Client: A phenylalanine in one target loop is surrounded by several of my nanobody's side chains. The target is an RpiB/LacA/LacB family sugar-phosphate isomerase from an unclassified Spiroplasma.

Target sequence: MKIAIGALNVSKEYYEELVKFIEKELKLTVSSKFVDENIVKVNKKINSLLENKFVDLAVMIEPFGIASFMIGSKNKNVICAPACDELTAKMTKRHNNSNLLIIASAITGLEMAKQISKNFLTTPYDGGRHQVRVDMLKSLLEGE

Starting nanobody: EVQLVESGGGLVQAGGSLRLSCVASGILVEEDVLAWYRQPPGNERDWVATIYQDETKYADSVKGRFTVSRDNAKNTLYLQMNSLEPEDTATYYCWDFENRIWGQGTLVTVSS

A model of the two together, with the target as the first chain:
């Protein structure tokens, strides 16, 4: 499993602690790391890696999460989820097959972000009837 | 301003080889997810290969015959095409996934 993590410069210290947790505590490999001041540039990079399967999952860290959610929602191959708690992070993976987690660093405390990331990165997708809804959501972008 | 300019197309006999170039400006070829596509006459564009960093992916129809590479100093992406077949006849395009930009294309014709 390959993981990308991106952040804005203003969230750099928060990002560094979360990468450390993912690599050292979860024992997962972060294959792509991006920190930049341009939120559109970081998200376009992450979205292109997910779209082309160069990474399986990604985490984007920024103060409020709104712009990253808007950008990710324009790509049919990205199922982005802003998650502020452990249960939402788990259920978005189980039911929506989300591949991009968005963490609002100005709102979500770092210890909660560690648990959110753990649930997102380690919870499998349930599939089954949930795939019908996922396919319907993807098709909204294909006609236009 | 991002631009991609393909070159190196031409007429080649079946079994032959050809190398295409895609010169980029406004981006660095080592930073973006880049791809080759081709459009056979009268058909839709087909994916050929994608490159990011040291990792490449190929369509099954070209695997083992085509190789993508790049020269960072010349900011150029290459497609080496070997063992060419008439069904490889197409206009070849490079594509930047981040900027959603096509090149103008270069025509490859493989004669039997």
């Amino acid at each position: 499993m390959k993981i990308a993590i991106g952040a804005l410069n203003v969230s750099k210290e928060y990002y560094e602690e979360l990468v450390k947790f993912i690599e050292k505590e979860l024992k997962l490999t972060v294959s792509s790391k991006f920190v930049d001041e341009n939120i559109v540039k970081v998200n376009k990079k992450i979205n292109s890696l997910l779209e082309n399967k160069f990474v399986d999952l990604a985490v984007m860290i920024e103060p409020f999460g709104i712009a990253s959610f808007m950008i990710g929602s324009k790509n049919k191959n990205v199922i982005c989820a802003p998650a502020c708690d452990e249960l939402t992070a788990k259920m978005t993976k189980r039911h929506n097959n989300s591949n991009l987690l968005i963490i609002a660093s100005a709102i979500t405390g770092l210890e909660m972000a560690k648990q959110i990331s753990k649930n997102f990165l380690t919870t499998p997708y349930d599939g089954g009837r949930h795939q019908v809804r996922v396919d319907m959501l993807k098709s909204l972008l294909e006609g236009e | 301003e991002v631009q991609l300019v393909e070159s190196g197309g031409g007429l080649v006999q079946a079994g032959g080889s050809l190398r295409l170039s895609c010169v980029a400006s406004g981006i660095l070829v080592e930073e973006d997810v880049l791809a080759w596509y081709r459009q056979p006459p009268g058909n839709e564009r087909d994916w050929v290969a994608t490159i990011y960093q040291d990792e490449t992916k190929y369509a099954d129809s070209v695997k083992g015959r085509f190789t993508v590479s790049r020269d960072n100093a010349k900011n150029t992406l290459y497609l080496q095409m070997n063992s060419l077949e008439p069904e490889d006849t197409a206009t070849y395009y490079c594509w930047d996934f981040e900027n959603r930009i096509w090149g103008q294309g270069t025509l490859v014709t493989v004669s039997s």

Consultant: That is target F54, numbering sequentially along each chain rather than by an antibody scheme. Nearby, a target helix presents K44, K45, S48, L49, E51 and N52. All structures and binding effects here are computed, not measured.

Client: Each mutation is in the nanobody, made on the working design, our best so far. What about Y to S at position 52 with R to A at 100?

Consultant: Y52, in CDR2, rests against target L49 and F54, while R100, in CDR3, forms a salt bridge with target E51. The mutant scores far below the start. No reliable pose emerges, perhaps because hydrophobic contact and a charge pair vanish together.

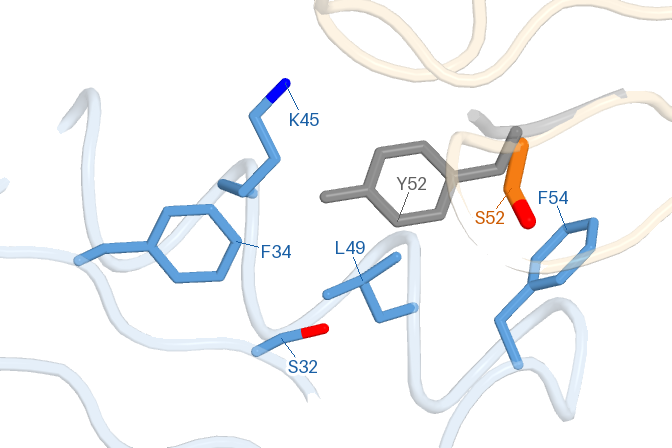
Y to S at 52, overlaid on the earlier pose near target L49 and F54, with the old side chain gray, the new orange and target residues blue. Only one of the repeated predictions is pictured each time, with dashes for its possible hydrogen bonds; the text follows the consensus of the predictions, so the two can differ.

Client: And F to V at 97 with E to L at 98?

Consultant: F97 lies against target E51 and N52, and E98 pairs with target K45. This combination is predicted to be very damaging. Its placement is uncertain, so neither mutation can be singled out.

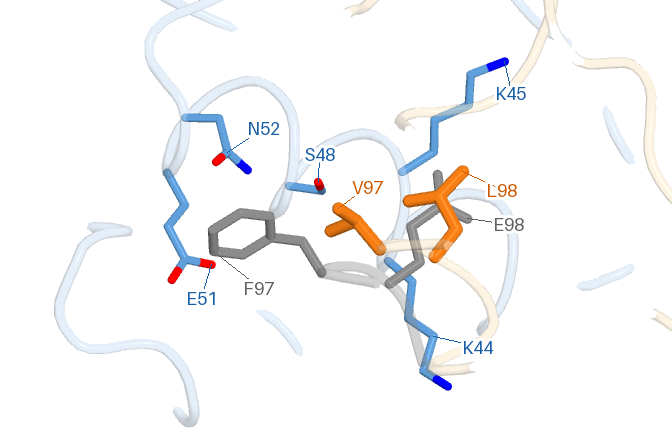
F to V at 97 and E to L at 98, near target K45, E51 and N52.

Client: How about K to R at 57 and E to Q at 98?

Consultant: K57, in CDR2, touches target K53 and F54; E98 bridges to target K45. The mutant is predicted to bind worse. R57 adds hydrogen bonds to the target backbone at N52 and K53, and Q98 touches target K44 and K45. However, binder E31, D32 and Q98 all lack their former polar links to K45, which probably outweighs that gain.

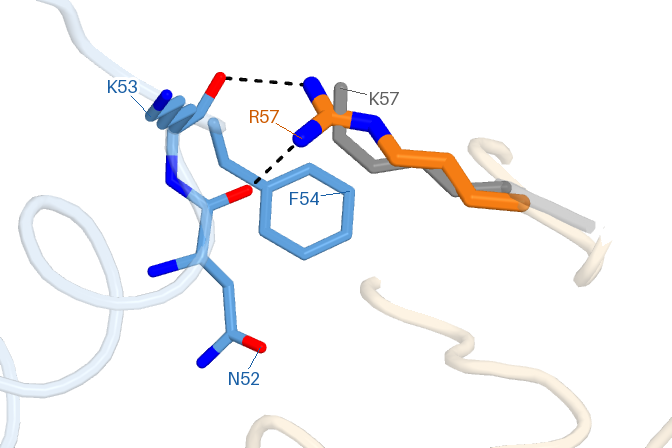
K to R at 57, with target N52, K53 and F54.

Client: Suppose E becomes H at 55 and F becomes A at 97.

Consultant: E55, in CDR2, pairs with target K2 and touches F54; F97 covers target E51 and N52. Expect a much weaker binder. The model finds no convincing pose, possibly because both sides of the site lose contacts.

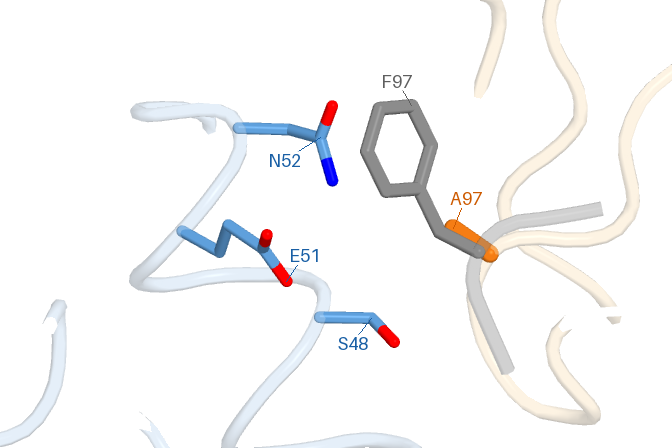
F to A at 97, with target S48, E51 and N52.

Client: What of E to V at 55 with F to D at 97?

Consultant: The same contacts are at stake: target K2 and F54, then E51 and N52. This scores below the working design. V55 keeps F54 but loses the salt bridge. D97 hydrogen-bonds to target S48 and N52, yet puts a negative charge beside E51. Either cost could explain the drop.

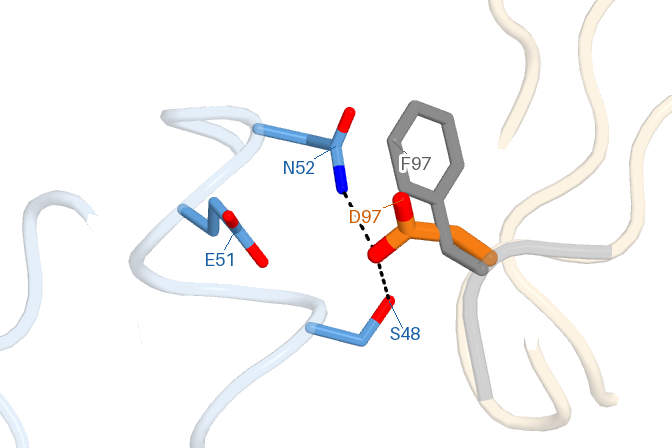
F to D at 97, with target S48, E51 and N52.

Client: And E to V at 55 with K to S at 57?

Consultant: Both original side chains lean on target F54, with E55 also reaching K2 and K57 reaching K53. The pair is predicted to be severely damaging. No dependable pose results; shortening both may leave F54 poorly enclosed.

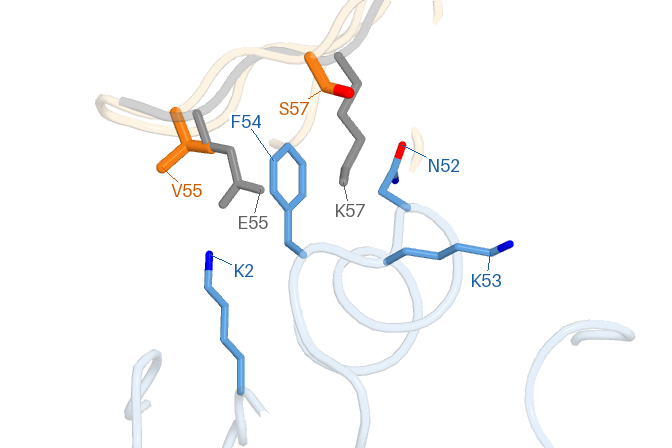
E to V at 55 and K to S at 57, near target K2, K53 and F54.

Client: Take Y to V at 52 with E to S at 55.

Consultant: Y52 covers target L49 and F54, and E55 contacts K2 and F54. The mutant is predicted to bind far worse. It cannot be placed confidently, plausibly because two of F54's neighbours shrink at once.

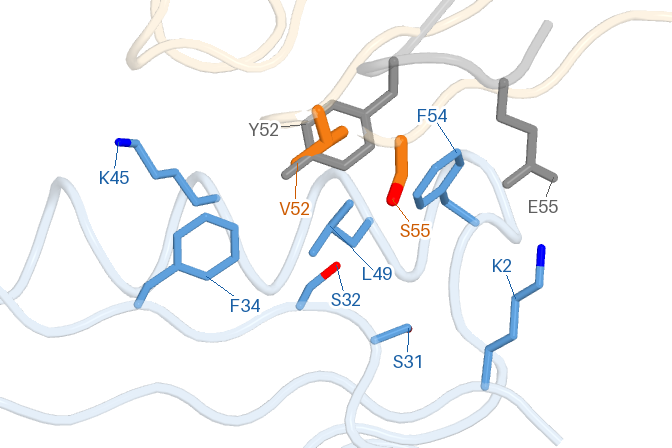
Y to V at 52 and E to S at 55, near target K2, L49 and F54.

Client: What happens with V to I at 33 and T to P at 50?

Consultant: V33, in CDR1, nestles against target S48, N52 and F54; T50, in CDR2, touches the last two. The result scores far below the working design. I33 reaches target K45 and L49, but both positions lose N52, and the salt bridges from binder D32 and R100 disappear. Added bulk or proline's constrained backbone may shift the fit.

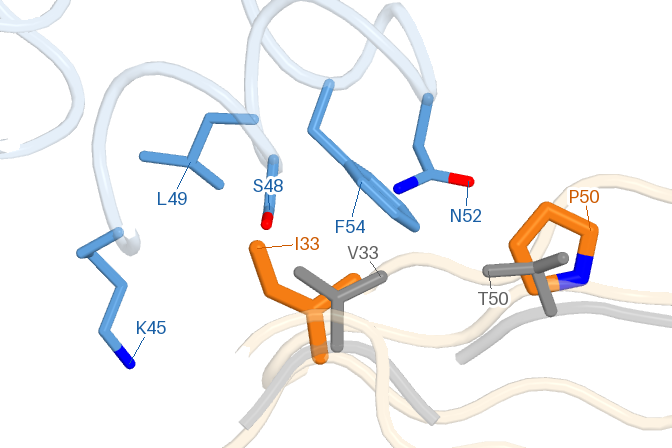
V to I at 33 and T to P at 50, near target S48, L49, N52 and F54.

Client: How does I to T at 51 fare with F to V at 97?

Consultant: I51 only grazes target F54, whereas F97 sits against target E51 and N52. A weaker binder is expected. T51 remains peripheral, and V97 just brushes target S48 and N52. Binder Y52 gains a hydrogen bond to target S32, but R100 loses its salt bridge and V33 loses N52. Valine may offer neither enough reach nor a polar group.

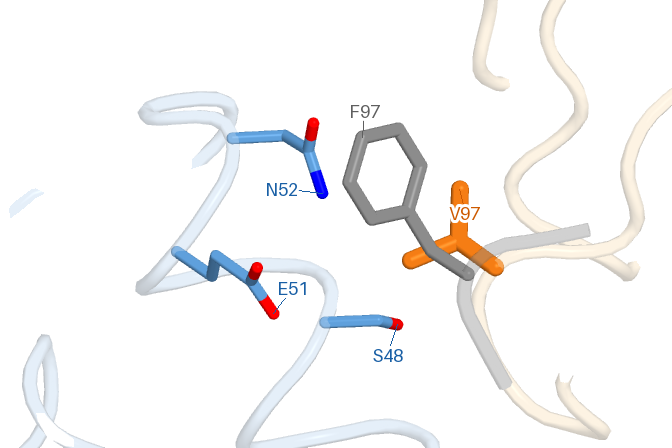
F to V at 97, with target S48, E51 and N52.

Client: Consider L to E at 28 with D to N at 32.

Consultant: Both lie in CDR1, where L28 has no lasting target contact and D32 pairs with target K45. These mutations are predicted to be advantageous, and the mutant becomes the working design. N32 hydrogen-bonds to K45, while E28 makes no consistent contact. The contacts don't explain the gain.

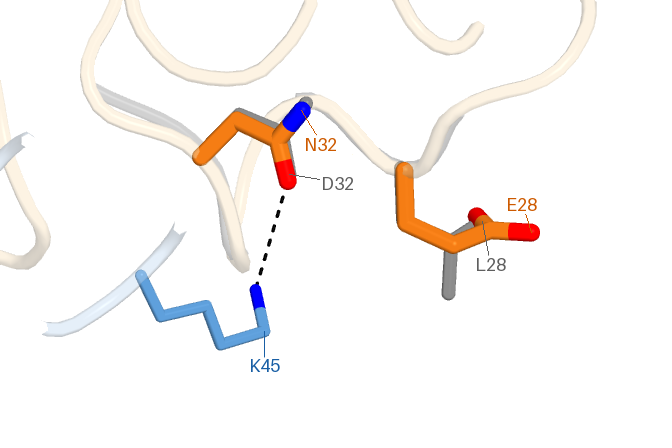
L to E at 28 and D to N at 32, with target K45.

Client: From there, Q to R at 53 and E to A at 98?

Consultant: Q53, in CDR2, has no regular partner; E98 touches target K44 and bridges to K45. This mutant is predicted to bind better, so both mutations carry forward. R53 hydrogen-bonds to the backbone of target S31, and A98 keeps K44. Binder E31 loses a hydrogen bond to K45, but V33 gains target L49, and Y52 and K57 gain hydrogen bonds to target S32 and N52. The nanobody may seat more closely, though neither mutation is isolated.

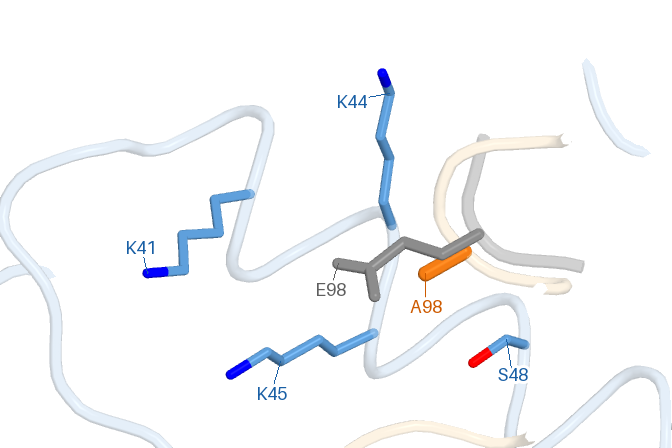
E to A at 98, with target K41, K44, K45 and S48.

Client: What about R to L at 53 with A to Y at 98?

Consultant: R53 bonds to the target's S31 backbone, and A98 touches its K44. The mutant is expected to be a much weaker binder. L53 finds no stable partner. Y98 spreads over target K41, K44 and K45, but the contacts just gained by binder V33, Y52 and K57 vanish. The lost hydrogen bond or the bulky ring may undo that seating.

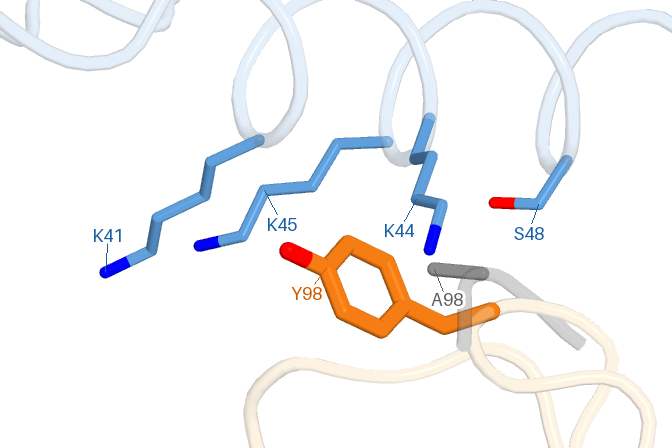
A to Y at 98, with target K41, K44, K45 and S48.

Client: And I to W at 51 with F to N at 97?

Consultant: I51 skims target F54, and F97 rests on target E51 and N52. This scores above the working design and replaces it. W51 still hardly meets F54. N97 hydrogen-bonds to target S48 and N52, as aspartate does, but brings no negative charge near E51. That plausibly helps, although tryptophan may contribute too.

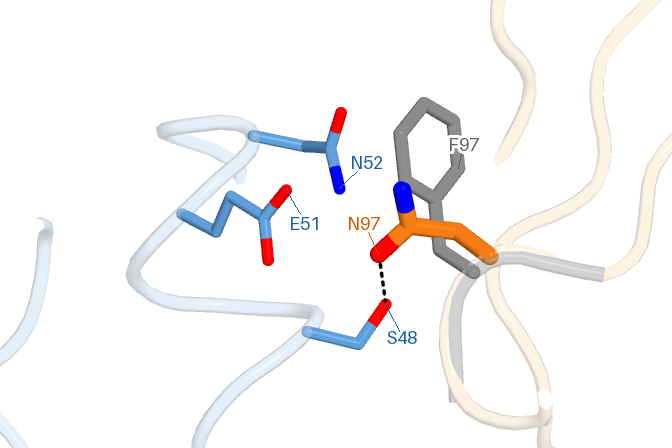
F to N at 97, with target S48, E51 and N52.

Client: How about E to Q at 31 with V to S at 33?

Consultant: E31, in CDR1, now touches target F34 and pairs with K45; V33 contacts target S48, L49, N52 and F54. The change is predicted to be highly damaging. No credible pose remains, perhaps because a salt bridge goes and a polar group enters a partly hydrophobic patch.

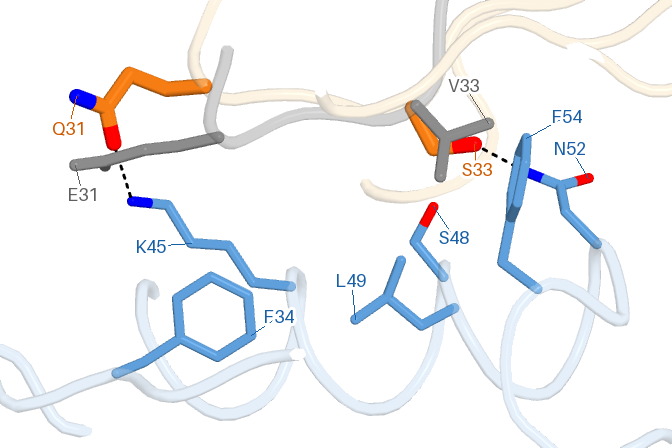
E to Q at 31 and V to S at 33, near target F34, K45, L49 and F54.

Client: And R to T at 53 with E to Y at 55?

Consultant: R53 holds the target's S31 backbone, while E55 contacts its K2 and F54. The mutant is predicted to bind much worse. T53 has no persistent contact, and Y55 keeps F54 without the salt bridge. Losing both polar links is the likely cause.

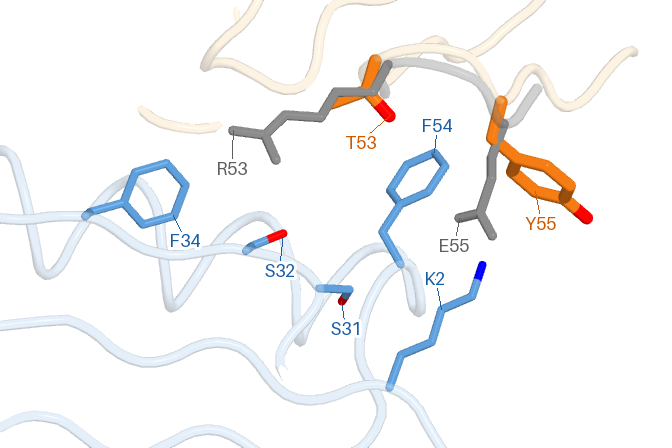
R to T at 53 and E to Y at 55, near target K2, S31 and F54.

Client: Which design comes out best?

Consultant: The one with E28, N32, W51, R53, N97 and A98. It scores far above the start, with a confidently predicted interface.

Final nanobody: EVQLVESGGGLVQAGGSLRLSCVASGIEVEENVLAWYRQPPGNERDWVATWYRDETKYADSVKGRFTVSRDNAKNTLYLQMNSLEPEDTATYYCWDNANRIWGQGTLVTVSS

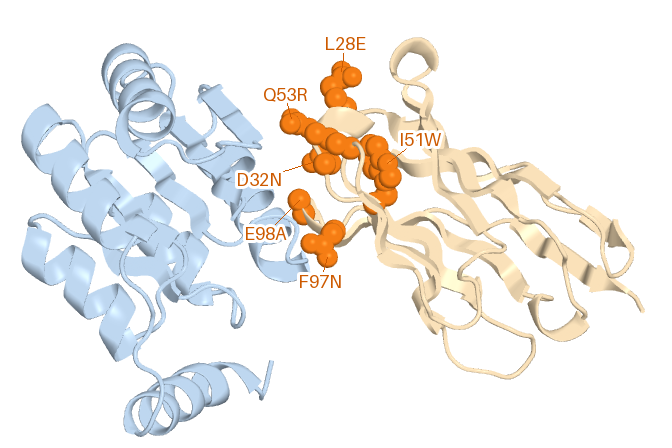
The final complex, with the target pale blue, the binder pale orange and side chains differing from the start as orange spheres.

Client: So what does this target want?

Consultant: The predictions favor enclosing target F54 with binder V33, T50, Y52, E55 and K57, including a compact hydrophobe at 33 and an aromatic at 52. They favor acids at 31 and 55 for target K45 and K2, and arginine at 100 for target E51. Position 53 seems to suit a long hydrogen-bond donor reaching target S31, 97 a neutral amide facing target S48 and N52, and 98 a small side chain.

Because every mutation comes paired, these preferences are inferences. The predictions discourage shrinking F54's neighbours, proline at 50, replacing E55, an acid at 97 and a bulky residue at 98.